# Mutating an antibody Fv against MntR

A glutamate on a helix of the alphaproteobacterial transcriptional regulator MntR stood out at this site, ringed by side chains from both chains of an antibody Fv. Every structure and binding outcome described here came from computational prediction, not from measurement.

Target sequence: MSDGPESQADRFSKARSERASALLEDYTELIADLTDEHGEARLVDIARAMGIAHPTAAKAVSRLKREGLATSRPYRGVFLTEAGEAMAEKARIRHALVFDLLLAIGVPKEAAELDAEGIEHHVSDETLTAFEAFLRKG

Starting Fv: VH: QVQLVQSGAEVKKPGASVKVSCKASGYTFEIFIMHWVRQAPGQGLEWMGWIFPLIDFTNYAQKVQGRVTMTADTSTSTAYMDLRSLRSDDTAVYYCARNDPSIGLDVWGQGTTVTVSS VL: DIVMTQTPLSLSVTPGQPASISCKSSQSVDPNSPFRNLYWYLQKPGQPPQLLIYEISNRFSGVPDRFSGSGSGTDFTLKISRVEAEDVGIYYCMQRHGLQRTFGQGTKVEIK

In silico complex, binder last:
Amino acid sequence: MSDGPESQADRFSKARSERASALLEDYTELIADLTDEHGEARLVDIARAMGIAHPTAAKAVSRLKREGLATSRPYRGVFLTEAGEAMAEKARIRHALVFDLLLAIGVPKEAAELDAEGIEHHVSDETLTAFEAFLRKG
Amino acid sequence: QVQLVQSGAEVKKPGASVKVSCKASGYTFEIFIMHWVRQAPGQGLEWMGWIFPLIDFTNYAQKVQGRVTMTADTSTSTAYMDLRSLRSDDTAVYYCARNDPSIGLDVWGQGTTVTVSS
Amino acid sequence: DIVMTQTPLSLSVTPGQPASISCKSSQSVDPNSPFRNLYWYLQKPGQPPQLLIYEISNRFSGVPDRFSGSGSGTDFTLKISRVEAEDVGIYYCMQRHGLQRTFGQGTKVEIK
């Protein structure tokens, strides 16, 4: 299964790709949350929530639009497309699964919330499947 | 030229499985959601579910939940719909359809007839 | 469970006369969505479905202006101002609700 030293480049490349995808997921999840809370996601609110400058948030939104994950309408802010909604939902399910696992193994709720956010993008699909199977048993 | 080409007709017995393919061309396959819709003879359209190839994520209609698996192979730009434990009322034409993020189901495959009979 | 009800289920129309198809949803089109999640499709004889109207009232590329969609809440209408021979087929409304989709049962349009 592990391929030794030659596969180290493959593991590093996979980790970089997963981080890039994780950023798209974070933005789509945030836009979904802002839309649920306020009825819309404004660029200023996205920048504030992510702790970034407005130009950085604008670039991220432009990337989401280019990827077909978001759109905007005159006077209405940023909205997820069907694809963006799907990505946000997948991120929410993954977060909940990691959080529930952490609770099940005895992590206190406040720590589990923080730790789920910190590790959820670094868990493989195989690991998530194992987590789900473990929770179903218990 | 955006095009969806589906696999040929299938005849199956009750209890078997069928896997229908939908090969896409003329666009970036992985960033568009692919829907599956079926139509029993003389009946209306029934939505079955979708797959988002970019993130390998699916959503299924409740009626087929547990019996259907939708997959995608991005290296061949091909979506698949696998329906298990076939019943006679699964006899239908099965369509794939691409979802344009701004418009909806704008491109449809030609359909694949699946007949389930004893 | 959302149900989309079309009326009538069948229409026979004299060429050049108007046609109107009603679509009622058991649940309001997503009140929090900016996308107005209601669509119309036409399935001509022997063909796959094709998109006619998206987001309640927007005509898809190449759709003649004799087709118009309208409505809000739970009640939606597709109108054909002058039915032509090429308009024969089965018309479906469809609602997008969250990540799910529901079609109406269809309205068959024929020429007298």

Binder residues carry H: (heavy) or L: (light), and target residues have no prefix. Numbering runs sequentially along each chain. The glutamate, E82, initially formed hydrogen bonds with H:H35 and H:N99 and a salt bridge with L:R101. Each variant was made from the best design so far, the reference, and compared with it.

## H:F52->V and L:G98->Y

H:F52 in CDR-H2 rested against L69 and A83, while L:G98 in CDR-L3 only grazed E85. Swapped into the reference, the two mutations severely impaired predicted binding. The variant could not be placed reliably on the target, and this pairing alone could not show which mutation was responsible.

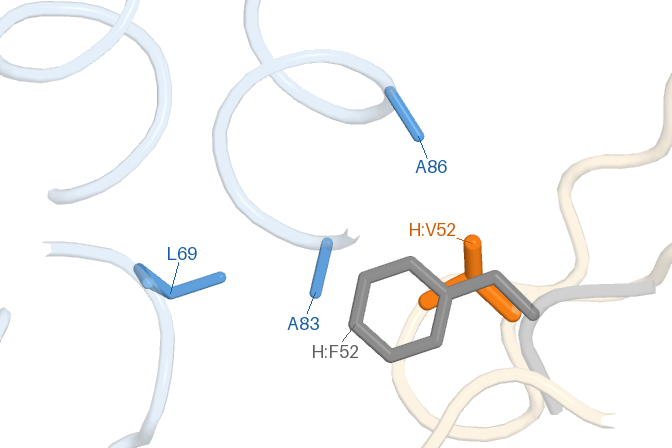
H:F52->V, with the old side chain in gray, the new one in orange, and target residues L69, A83 and A86 in blue. The close-ups each come from a single predicted structure, whose polar contacts are dashed; the text counts only contacts that most of the models share.

## L:E55->A

L:E55 in CDR-L2 formed a salt bridge with R73, on a target strand. For the alanine variant, binding was expected to be on par with the reference's, and the glutamate stayed. Alanine made no lasting contact, but L:N32 gained a hydrogen bond to R76. Either that compensated, or the salt bridge contributed little.

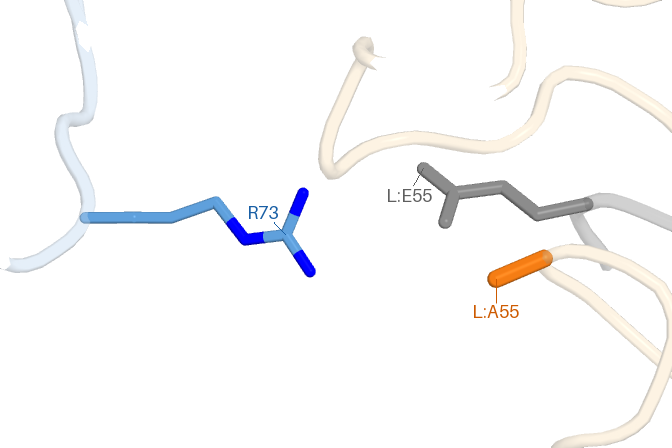
L:E55->A beside target residue R73.

## H:F52->D and L:P34->I

H:F52 touched L69 and A83, and L:P34 in CDR-L1 lay against F79. What these mutations did to predicted binding was weaken it greatly. No dependable bound arrangement emerged. Placing a carboxylate against nonpolar side chains was a plausible cost, although the two mutations were not separated.

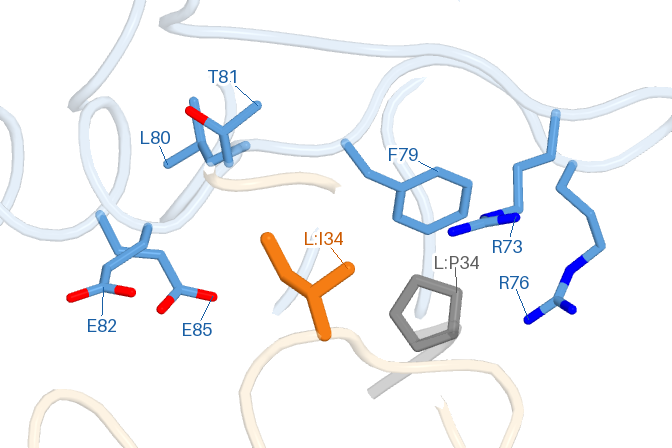
L:P34->I, with the variant laid onto the reference's pose, near target residues including R73, R76 and F79.

## H:D56->H

H:D56 in CDR-H2 sat near D125, another negative charge. Introduced into the reference, histidine did not appreciably alter predicted binding and was not adopted. It removed the like-charge pairing and merely brushed K90, which suggested that the repulsion had been mild.

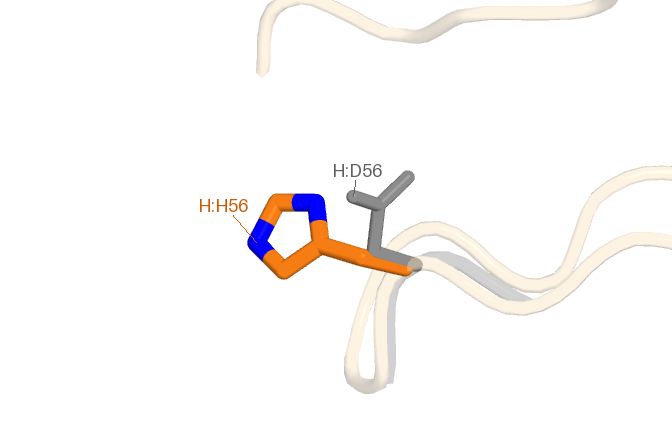
H:D56->H, with no target residue near enough to be drawn.

## H:F57->E

H:F57 in CDR-H2 lay along a target helix, touching A86, E89, K90 and I93. For the glutamate variant, binding was expected to be far weaker than the reference's. The modelled complex was too uncertain to assign contacts. Glutamate probably could not replace the ring's broad nonpolar surface, and E89 may have repelled it.

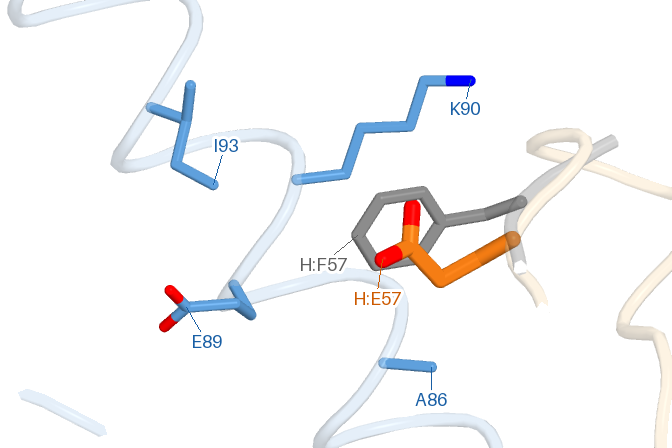
H:F57->E with target residues A86, E89, K90 and I93.

## H:F52->V

Here the ring that contacted L69 and A83 was exchanged for valine with nothing else altered. The effect on predicted binding was to weaken it sharply, and no trustworthy placement was found. This mutation thus sufficed for a large loss without L:G98->Y. Valine is nonpolar but short, so the position apparently needed reach or a flat ring as well as hydrophobicity.

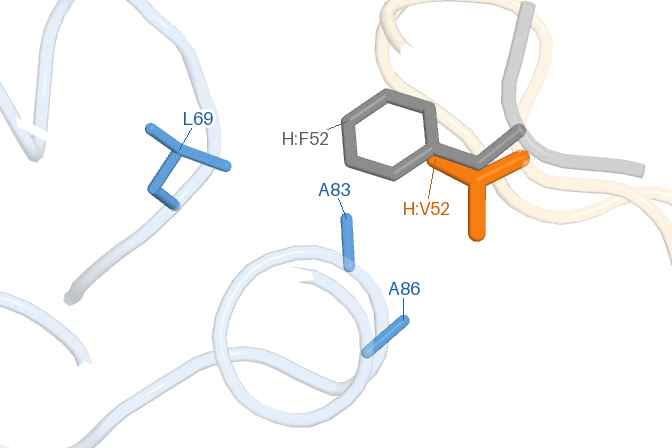
H:F52->V with target residues L69, A83 and A86.

## H:I33->K

H:I33 in CDR-H1 pressed against E82 and A83. Placed in the reference, lysine badly impaired predicted binding. It might have been expected to pair with E82, but the variant had no reliable binding geometry. A compact, branched side chain probably fitted this crowded spot better than a long, charged one.

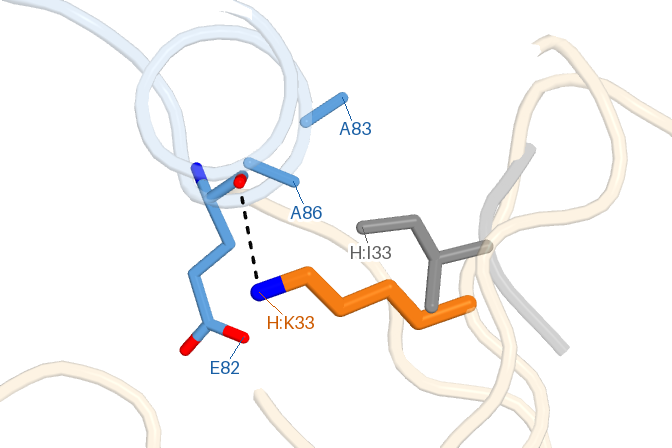
H:I33->K with target residues E82, A83 and A86.

## H:W50->K

H:W50 in CDR-H2 covered A86. For the lysine variant, binding was expected to be weaker than the reference's. The lysine lay against E82 and formed a salt bridge with it, but it left A86, and H:F57 lost touch with I93. Another charge on an already well-partnered glutamate apparently did not repay the lost packing.

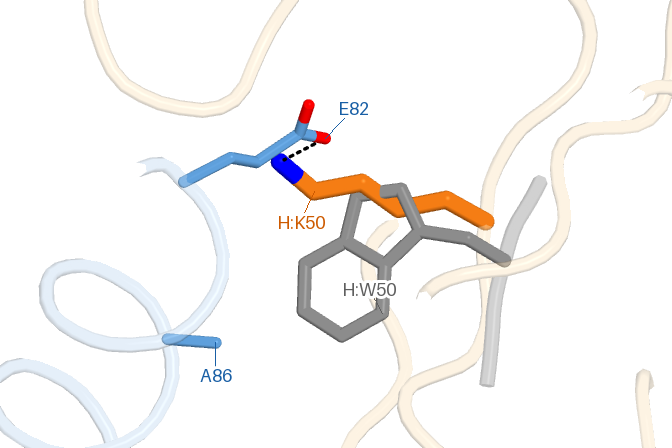
H:W50->K with target residues E82 and A86.

## H:P101->N

H:P101 in CDR-H3 leaned on T81, in a target loop. What asparagine did to predicted binding was strengthen it, and this variant replaced the starting design as the reference. H:N101 kept the T81 contact and added a hydrogen bond to the backbone of G68, while L:R96 gained a salt bridge with E82. Unlike proline, asparagine can donate hydrogen bonds, which likely suited the accessible loop backbone.

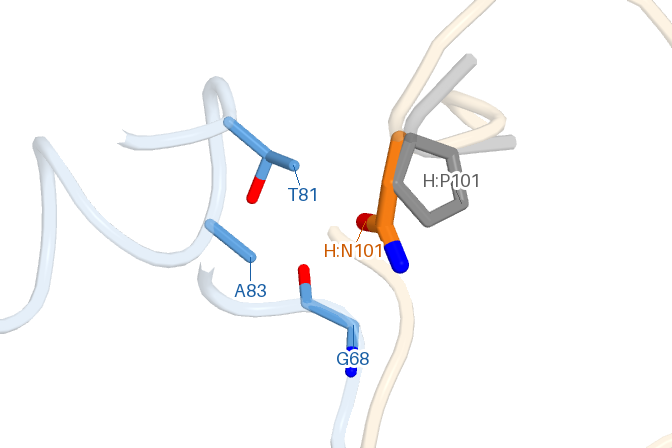
H:P101->N with target residues G68, T81 and A83.

## H:I31->K

H:I31 in CDR-H1 scarcely reached E67. Swapped into the reference, lysine boosted predicted binding and was carried forward. It formed a salt bridge with E67. In contrast to the lysines replacing H:I33 and H:W50, this one gave up almost no packing, which probably let the charge pair count as a net gain.

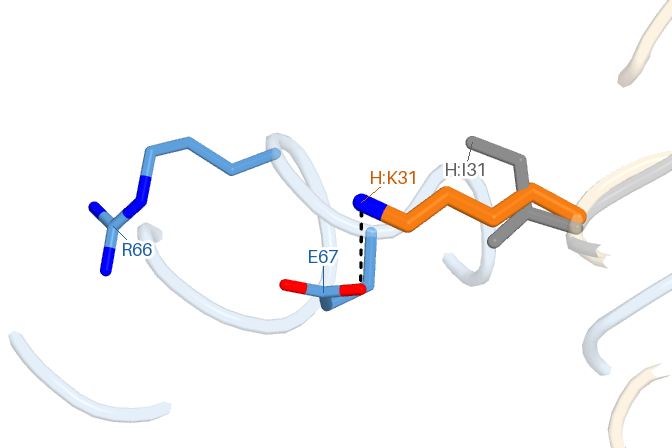
H:I31->K with target residues R66 and E67.

## H:S102->L and L:L99->F

H:S102 in CDR-H3 made only glancing contact with T81, and L:L99 in CDR-L3 sat against E85 and E89. For this double variant, binding was expected to be stronger than the reference's, and both mutations were kept. H:L102 settled on T71, L:F99 spanned E82, E85, A86 and E89, and H:I55 gained contact with A86. The larger side chains presumably buried more surface, but neither could be credited separately.

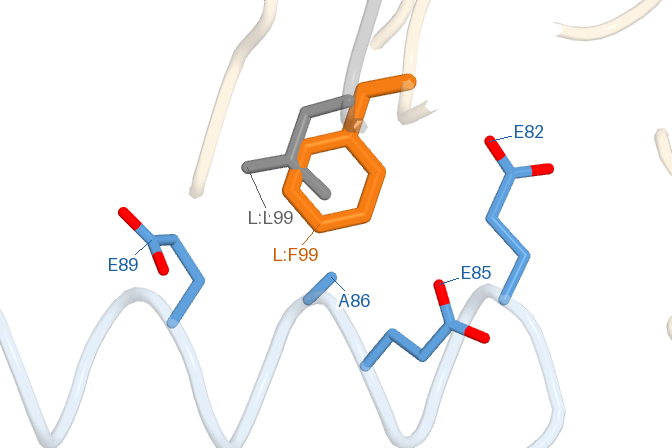
L:L99->F with target residues E82, E85, A86 and E89.

## L:N32->S

In the updated reference, L:N32 in CDR-L1 shared a backbone hydrogen bond with R76. Serine left predicted binding essentially as it was, and the asparagine remained. L:S32 had no consistent target contact, while H:N101 came to pack against G68. The R76 bond therefore seemed dispensable.

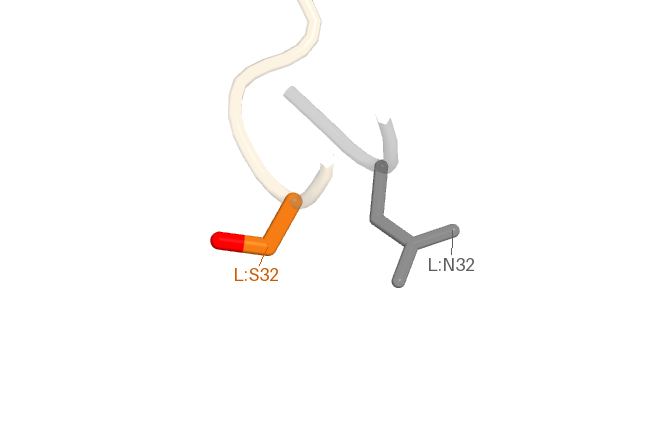
L:N32->S, with no target residue close enough to appear.

## L:P34->W

L:P34 now touched R73 and F79 and made a backbone hydrogen bond with R73. Substituted into the reference, tryptophan did not noticeably change predicted binding and was not kept. It contacted T35, E40, R76 and F79, and H:N101 packed against G68, but the R73 interactions disappeared and L:F35 came away from target L80. Gains and losses may have cancelled. This tolerance hinted that H:F52->D, more than L:P34->I, had caused the earlier double variant's decline.

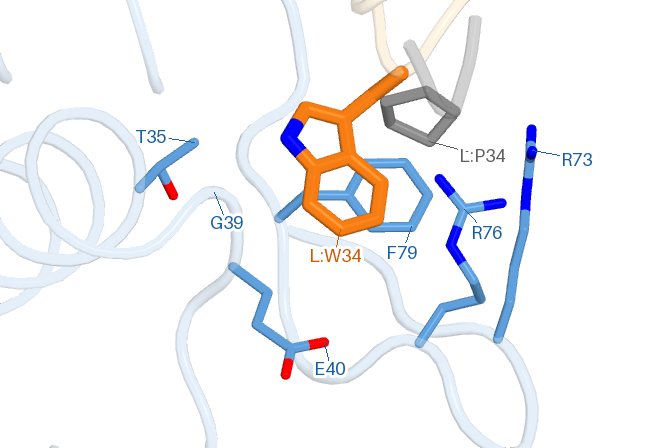
L:P34->W among target residues including T35, E40, R73, R76 and F79.

## H:F52->E

H:F52 still bridged L69 and A83. For the glutamate variant, binding was expected to be much weaker than the reference's. H:E52 touched A83 but not L69, and L:F35 lost its contact with target L80. Since both acidic and small nonpolar replacements fared poorly, loss of the ring was the likeliest shared cause.

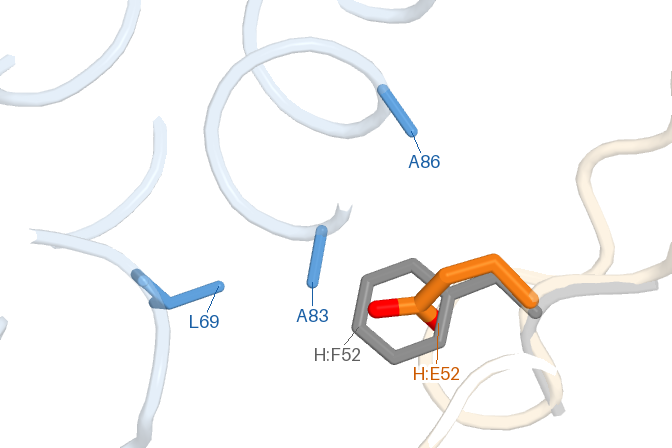
H:F52->E with target residues L69, A83 and A86.

## The best design and what MntR wanted

The best design combined H:I31->K, H:P101->N, H:S102->L and L:L99->F. It was predicted to bind far better than the start, with a confidently modelled interface.

Final Fv: VH: QVQLVQSGAEVKKPGASVKVSCKASGYTFEKFIMHWVRQAPGQGLEWMGWIFPLIDFTNYAQKVQGRVTMTADTSTSTAYMDLRSLRSDDTAVYYCARNDNLIGLDVWGQGTTVTVSS VL: DIVMTQTPLSLSVTPGQPASISCKSSQSVDPNSPFRNLYWYLQKPGQPPQLLIYEISNRFSGVPDRFSGSGSGTDFTLKISRVEAEDVGIYYCMQRHGFQRTFGQGTKVEIK

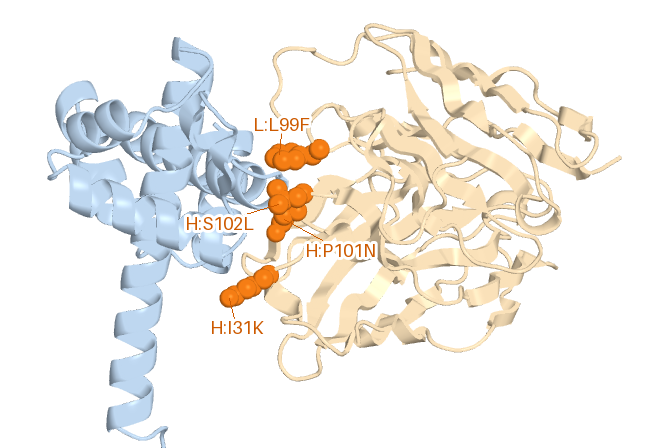
The final complex, with MntR in pale blue, the Fv in pale orange, and side chains that differ from the start as orange spheres.

The predictions favored a nonpolar core against target L69 and the helix from E82 to I93: aromatic rings at H:W50, H:F52 and H:F57, and a branched side chain at H:I33. H:I55 also lined this helix, and H:N99, L:R96 and L:R101 gave E82 polar partners, although those four were never varied.

Around that core, the predictions favored a positive charge at H:31 facing E67, a hydrogen-bonding side chain at H:101 for the G68 backbone and, as a pair, larger nonpolar residues at H:102 and L:99. H:D56, L:N32, L:P34 and L:E55 each tolerated a substitution without benefit. The changes to avoid, by these predictions, were shrinking H:F52 and trading core packing for a charge, even one that could form a salt bridge with E82.